# Substitutions in a minibinder against a plant butirosin biosynthesis protein

The starting design is a 64-residue minibinder with four helices. Its target is a protein from Viridiplantae annotated as "Butirosin biosynthesis", or possibly one domain of it. All structures and binding outcomes here are computed, not measured.

Target sequence: MASSSSSASSEGQSTIPSQPTDLTQLNNESDFQSLLSSDRYLSICGFGSLLSERSARSTFPDLINFRIAKLNGFRRVFAHVAPIFFERGIANPLTQEISSLSVEPFEGETLLVTVFEIKESEIPSFIEREHEFRFLAVVPETLDGIPFNRPAVLCGRYSDEEYFQFRCKGSKEIYFQRYGRYGIDKIWRDDILPCRVYLRHCVLAAKNLSDVAYNNFLDHTFLGDRKTTIREYLDTKGSGIMEEEPPELLKTRYGG

Starting design: GMTLAEFAILVMRFDRSKGLDITDDDIDDAKGMSDEELKATIRKYQYEANGYPVDLEALLSFYL

Predicted complex (target, then binder):
């Protein structure tokens, strides 16, 4: 007499359990559509420039419910070489002050993030804005620790090889168009410093949210070494960054 | 990967598409250049396009 009801609770696929990115990664339009609410909204989780409602509305003018939340299990690191900073003339290749933020899995960290909803029609703008990242489904919490009832999309890092294979489709021409044209040969690096204009923008954005978000950004966001906090950096080698105005044409874009 | 000449031509075609003054004759001339001439050509066009020098050796490690 065999009992077989144990398989009813299994949701495992043929994928290997040691590959966590496959379990949460969004790879195509259908994956995004599976996360839409009944009203056709997608939840976005922001951790850098998307801590700014103004910055979020520059891409998503119709977003709703912009709010602070908690995200467990990720750390926030200035290790991403961002081509847009080179295009806008705010990267400094001579000092290697060239990075933007990414997040990566790390047990024990909690980030203060933003969550907001965008319409289905705004998803292409999201994908275009964040084309350098993998898309992960995550479940943020309220500040009181209550999980949201729907996943939000978070932009996580790739490795350089993963990005080349998945987002460039193995094409060195596409990689050149996105990175090589600026002299960028590695997308994620541990030996670079924040783009000054971008760092200031993110600090101001966190400060505008609340004291808790501000202190979380300063004390739980790291340089590429994953040891130096942004608070320590701004007190030492990064002194003066917060007093530097962005270039005139970018003051609204990078104003906090 | 690419040969050095193929990479130089990729750079020149992309920069031409962005408005740099690069002719078909310039591209044809690249096909007959030495490695040192090709590297100088890439450095020239990358600097003209970007306004700062690139670490060409690091860049080539990916493409070649």

Binder helix 1 surrounds target Phe176 with Phe7, Leu10, Val11 and Phe14, and places Lys18 near target Arg181. From helix 3, Gln46 and Asn50 hydrogen-bond to the target backbone around that arginine. In the following loop, Tyr52 lies against target Phe86 and Pro93, and Val54 against target Gly183. Helix 4 adds Leu59, Phe62 and Tyr63. Each step modifies the parent, the best design so far.

## Step 1. Y52M and A58H

For binding to the target, Y52M with A58H is predicted to be strongly detrimental. In the parent, binder Tyr52 combines its ring contacts with a hydrogen bond to the backbone of target Tyr182, while Ala58 in helix 4 only grazes target Asp185. The variant cannot be placed reliably on the target. Losing the tyrosine ring and hydroxyl is a plausible cause, though His58 may contribute.

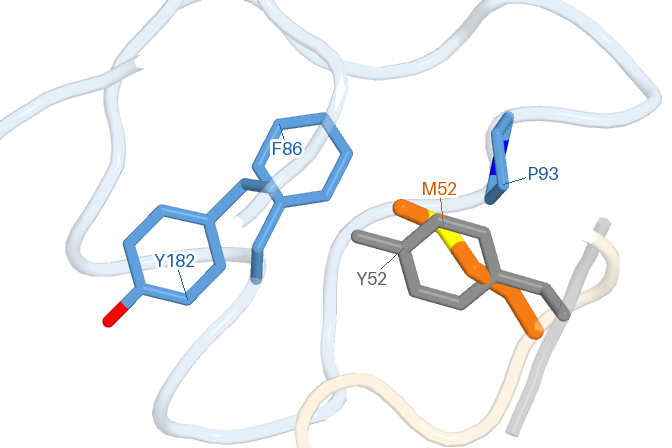
Y52M, with the old side chain in gray, the new one in orange, and target Phe86, Pro93 and Tyr182 in blue. Only one of the repeated predictions is pictured each time, with dashes for its possible hydrogen bonds; the text goes by what most predictions agree on, which may be fewer bonds.

## Step 2. Y52M and F62Y

The computed verdict on Y52M with F62Y is a severely impaired binder. Binder Phe62 originally rests against target Phe164 and Tyr175, and tyrosine adds a polar hydroxyl to that ring. No dependable binding arrangement emerges. Sharing Y52M with step 1 casts suspicion on that substitution without isolating it.

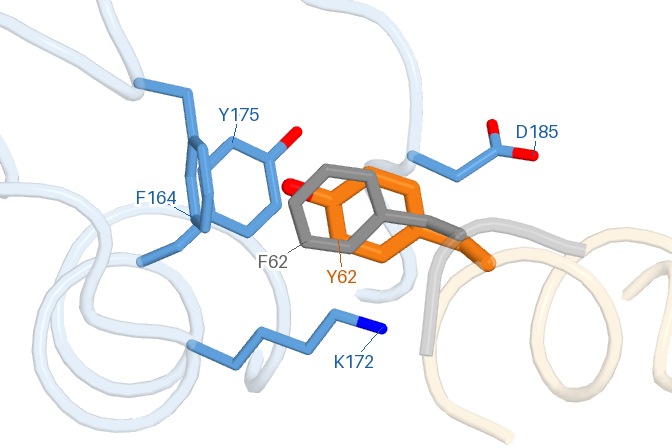
F62Y beside target Phe164, Lys172, Tyr175 and Asp185.

## Step 3. Y52V and L59T

The expectation is that Y52V with L59T greatly weakens binding. Valine lacks the reach and hydroxyl of binder Tyr52, and threonine is smaller and more polar than Leu59, which covers target Gly183 and Asp185. Both sites may lose packing, but the modelled complex is too uncertain to show it.

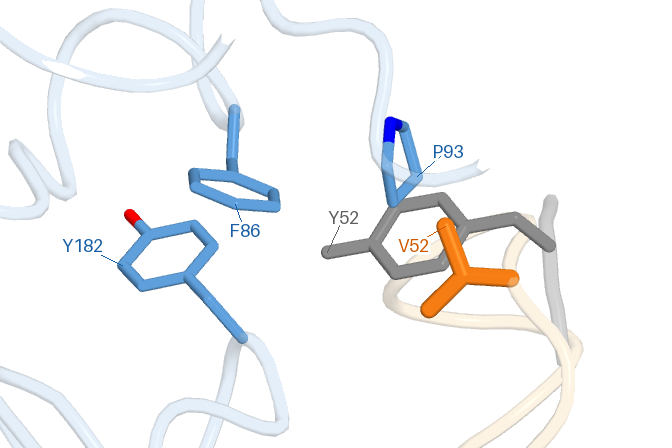
Y52V with target Phe86, Pro93 and Tyr182.

## Step 4. M2Y and Y52L

Per the model, M2Y with Y52L probably lowers affinity sharply. Binder Met2, in the N-terminal loop, only brushes target Lys172 in the parent, and the variant's placement is again unreliable. With methionine, valine and leucine all appearing in poor variants, hydrophobicity alone seems insufficient at position 52. The starting design remains the parent.

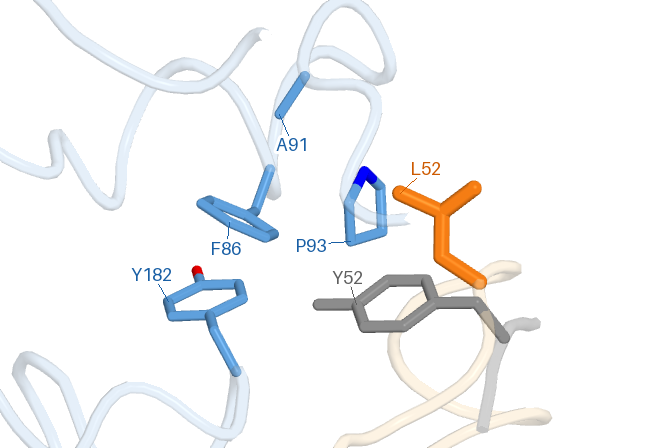
Y52L near target Phe86, Ala91, Pro93 and Tyr182.

## Step 5. R16K and Q46M

Versus the parent, the R16K and Q46M variant is predicted to be the stronger binder. Binder Gln46 hydrogen-bonds to the backbone of target Gly180 and Arg181, whereas Met46 lies against Arg181. A flexible nonpolar side chain may suit the arginine's long hydrocarbon stem.

Position 16 in helix 1 has no stable target contact in either form, so Q46M is the likelier contributor, although it is not tested alone. Binder Leu10 loses its contact with target Glu173. Both substitutions are carried forward.

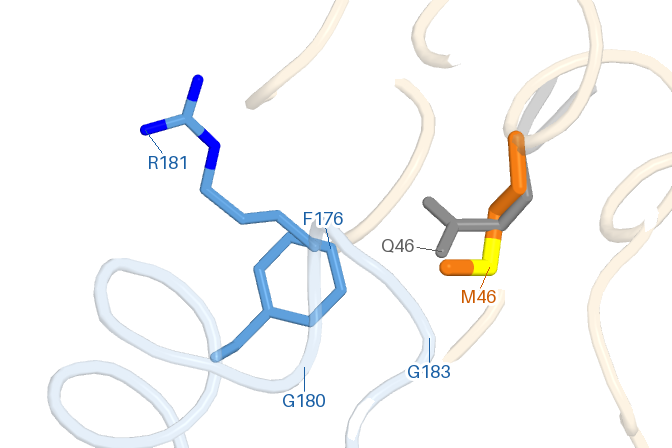
Q46M with target Phe176, Gly180, Arg181 and Gly183.

## Step 6. M46H and V54Q

For M46H with V54Q, the predicted call is greatly reduced binding. Binder His46 still touches target Arg181 and adds a hydrogen bond to its backbone, but Gln54 gives up the contact of valine with target Gly183. Between them, binder Asn50 and Tyr52 lose their bonds to the target backbone, and Tyr52 leaves target Pro93. The pair appears to unsettle this whole segment and is discarded.

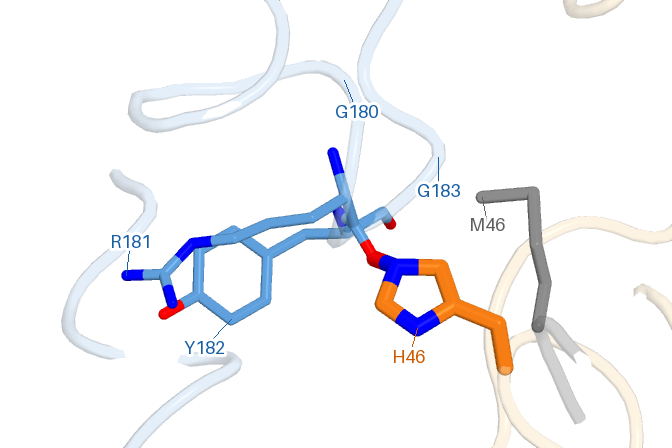
M46H alongside target Gly180, Arg181, Tyr182 and Gly183.

## Step 7. F14E and Y63K

For binding, F14E with Y63K is computed to be detrimental. Binder Glu14 keeps contact with target Phe176 and Arg181 and forms a salt bridge to the latter. Lys63 retains a backbone hydrogen bond to target Lys172, but loses the tyrosine's packing against Lys172 and Phe176 and its bond to the Phe176 backbone.

Binder Phe62 also releases target Lys172, while Met2 and Leu64 engage it. The new contacts apparently do not compensate for two lost aromatic rings, and the parent stands.

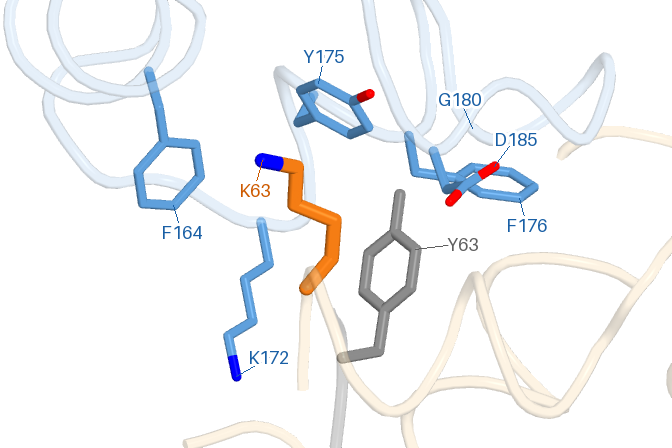
Y63K among target Lys172, Tyr175, Phe176 and Gly180.

## Step 8. V54W and Y63L

The modelled verdict on V54W with Y63L is a badly impaired binder. Tryptophan may be too bulky where binder Val54 meets target Gly183, and leucine cannot reproduce the side-chain hydrogen bond from Tyr63 to target Phe176. Without a trustworthy placement, neither explanation can be checked. Neither substitution is kept.

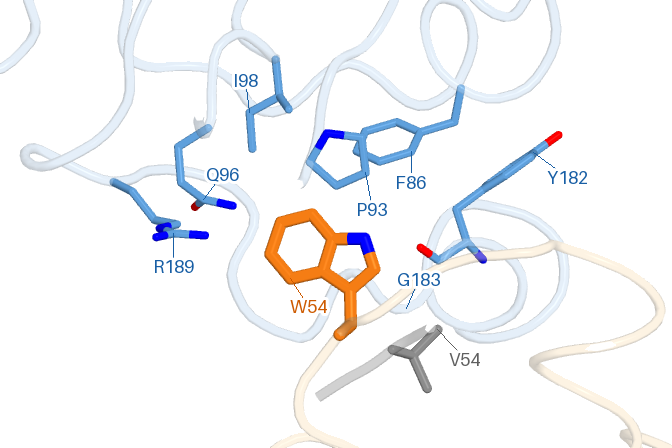
V54W with target Phe86, Pro93, Tyr182, Gly183 and nearby residues.

## Step 9. Y52R and L59K

Y52R with L59K is expected to weaken binding greatly. Binder Lys59 forms a salt bridge with target Asp185 and a hydrogen bond to the Gly183 backbone, where leucine only packs. Arg52, however, abandons the tyrosine's interactions and merely skims target Pro93, Leu94 and Gln96.

The binder shifts, pairing its Lys18 with target Glu87 while Met46, Asn50 and Val54 lose contacts. This again suggests that Tyr52 holds the binder in position. The parent is unchanged.

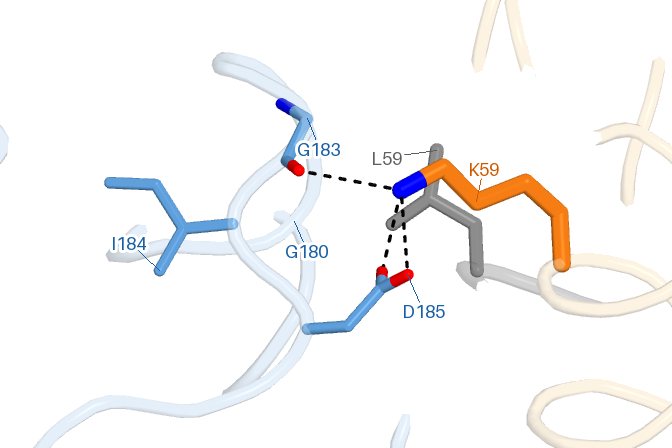
L59K beside target Gly180, Gly183, Ile184 and Asp185.

## Step 10. D15F and K18Q

Per the model, D15F with K18Q probably boosts affinity. In helix 1, binder Asp15 has no persistent target contact, whereas Phe15 reaches target Phe176 and Arg181. Gln18 replaces a positive charge near that arginine with a hydrogen bond to it, and binder Leu10 regains target Glu173. Added packing and relief of repulsion may both help, and both substitutions enter the parent.

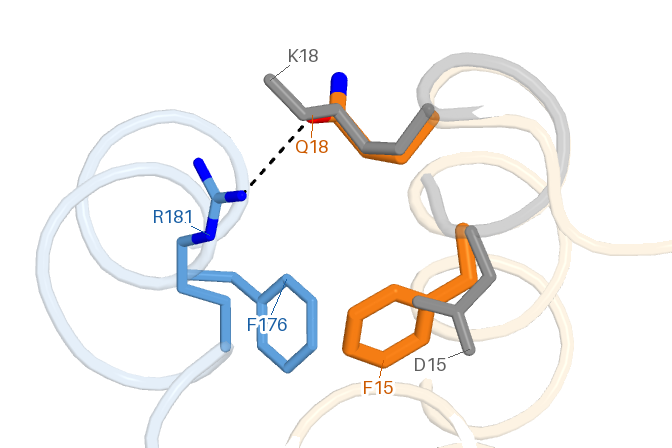
D15F and K18Q with target Phe176 and Arg181.

## Step 11. M2W and N50Q

Versus the new parent, the M2W and N50Q variant is predicted to be the weaker binder. Binder Trp2 turns a marginal contact into packing against target Lys172 and Glu173. Gln50 preserves the bond to the backbone of target Arg181 and also touches Tyr182. These gains do not explain the decline, and the pair is dropped.

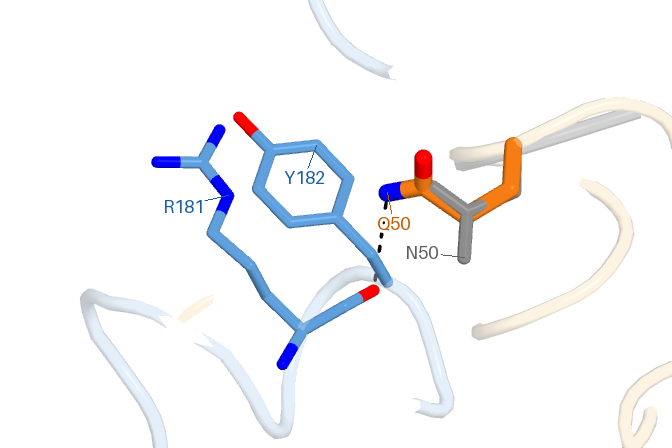
N50Q next to target Arg181 and Tyr182.

## Step 12. F15I and G32E

The prediction for F15I with G32E is reduced binding. Binder Ile15 does not maintain the phenylalanine's contacts with target Phe176 and Arg181. Along the same helix, Gln18 loses its hydrogen bond, and Leu10 and Phe14 lose target Glu173 and Gln177, respectively. Position 32 in helix 2 lacks lasting target contacts either way, so the shorter side chain at 15 is the likelier cause. The parent is retained.

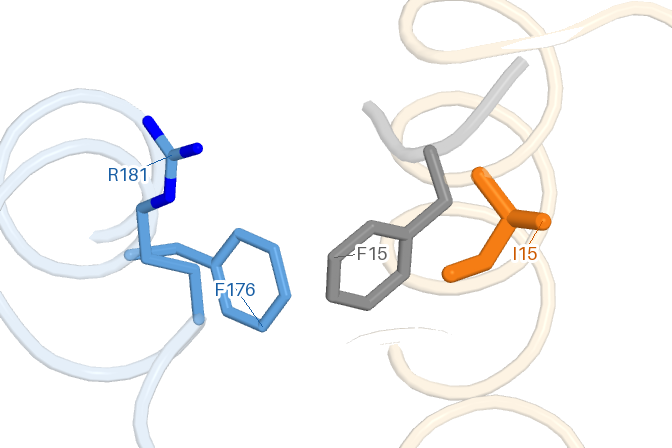
F15I with target Phe176 and Arg181.

## Step 13. M2K and Y52W

For binding, M2K with Y52W is predicted to be detrimental. Binder Lys2 gains a salt bridge to target Glu173. Like tyrosine, Trp52 contacts target Phe86, Pro93 and Tyr182 and bonds to the Tyr182 backbone. Keeping an aromatic hydrogen-bond donor may be why this variant suffers less than the others altered at 52, but the contacts leave the loss itself unexplained. The pair is not adopted.

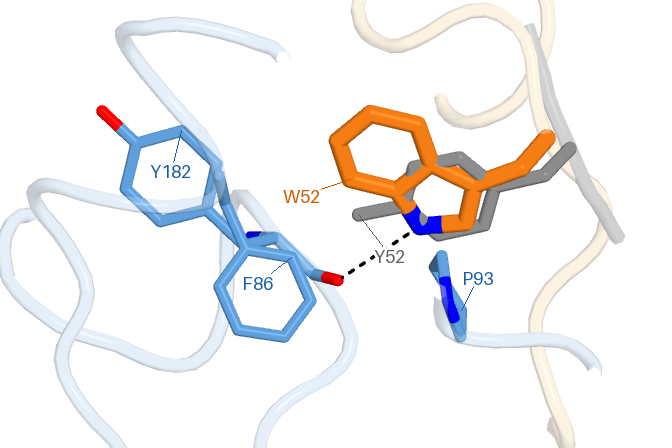
Y52W beside target Phe86, Pro93 and Tyr182.

## Step 14. T23D and G32S

The computed verdict on T23D with G32S is a roughly equivalent binder. Neither binder position 23, in a loop, nor position 32 contacts the target consistently before or after, which fits the neutral result. The parent stays.

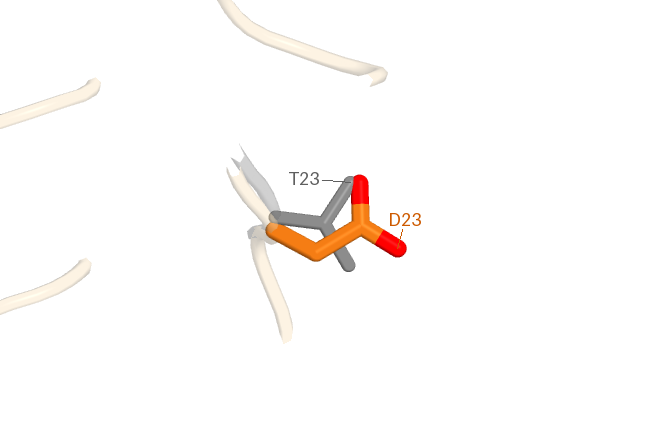
T23D, with no target residue close enough to be drawn.

## Step 15. F15L and F62H

The expectation is that F15L with F62H weakens binding. Binder Leu15, like isoleucine, loses target Phe176 and Arg181. His62 keeps target Tyr175 but exchanges Phe164 for contact with Asp185 and a hydrogen bond to its backbone, while binder Tyr63 gains Tyr175. The lost phenylalanine packing probably outweighs these additions, though the two effects cannot be separated. Neither substitution is kept.

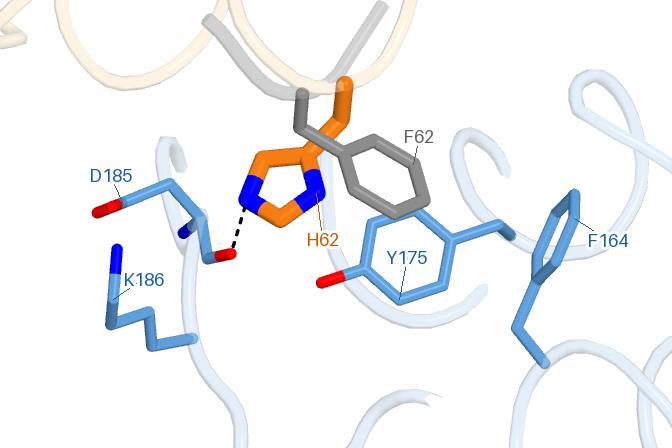
F62H among target Phe164, Tyr175, Asp185 and Lys186.

## Final design and target preferences

The best design comes from step 10 and carries D15F, R16K, K18Q and Q46M. It is predicted to bind far better than the start, with a confidently modelled interface.

Final design: GMTLAEFAILVMRFFKSQGLDITDDDIDDAKGMSDEELKATIRKYMYEANGYPVDLEALLSFYL

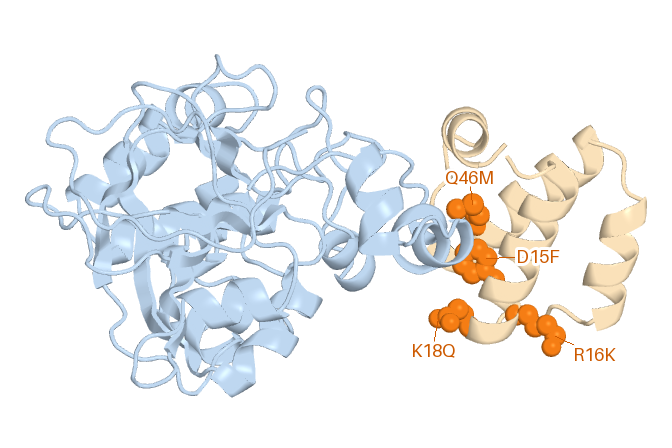
The final complex, with the target in pale blue, the binder in pale orange and side chains that differ from the start as orange spheres.

The predictions favor a largely nonpolar surface around target Phe176 and Arg181. Binder Phe7, Leu10 and Val11 cover Phe176, Phe14 and Phe15 span both residues, and Met46 flanks the arginine. Neutral amides at 18 and 50 supply hydrogen bonds to Arg181. Elsewhere, they favor tyrosine at 52 for combined packing and hydrogen bonding, aliphatic residues at 54 and 59 over target Gly183, and aromatic Phe62 and Tyr63 in helix 4.

Because the substitutions come in pairs, individual preferences remain inferences. The predictions argue most consistently against replacing Tyr52, especially with a nonaromatic residue. They also disfavor aliphatic residues at 15, larger ones at 54, loss of the ring at 63, and trading established packing for salt bridges.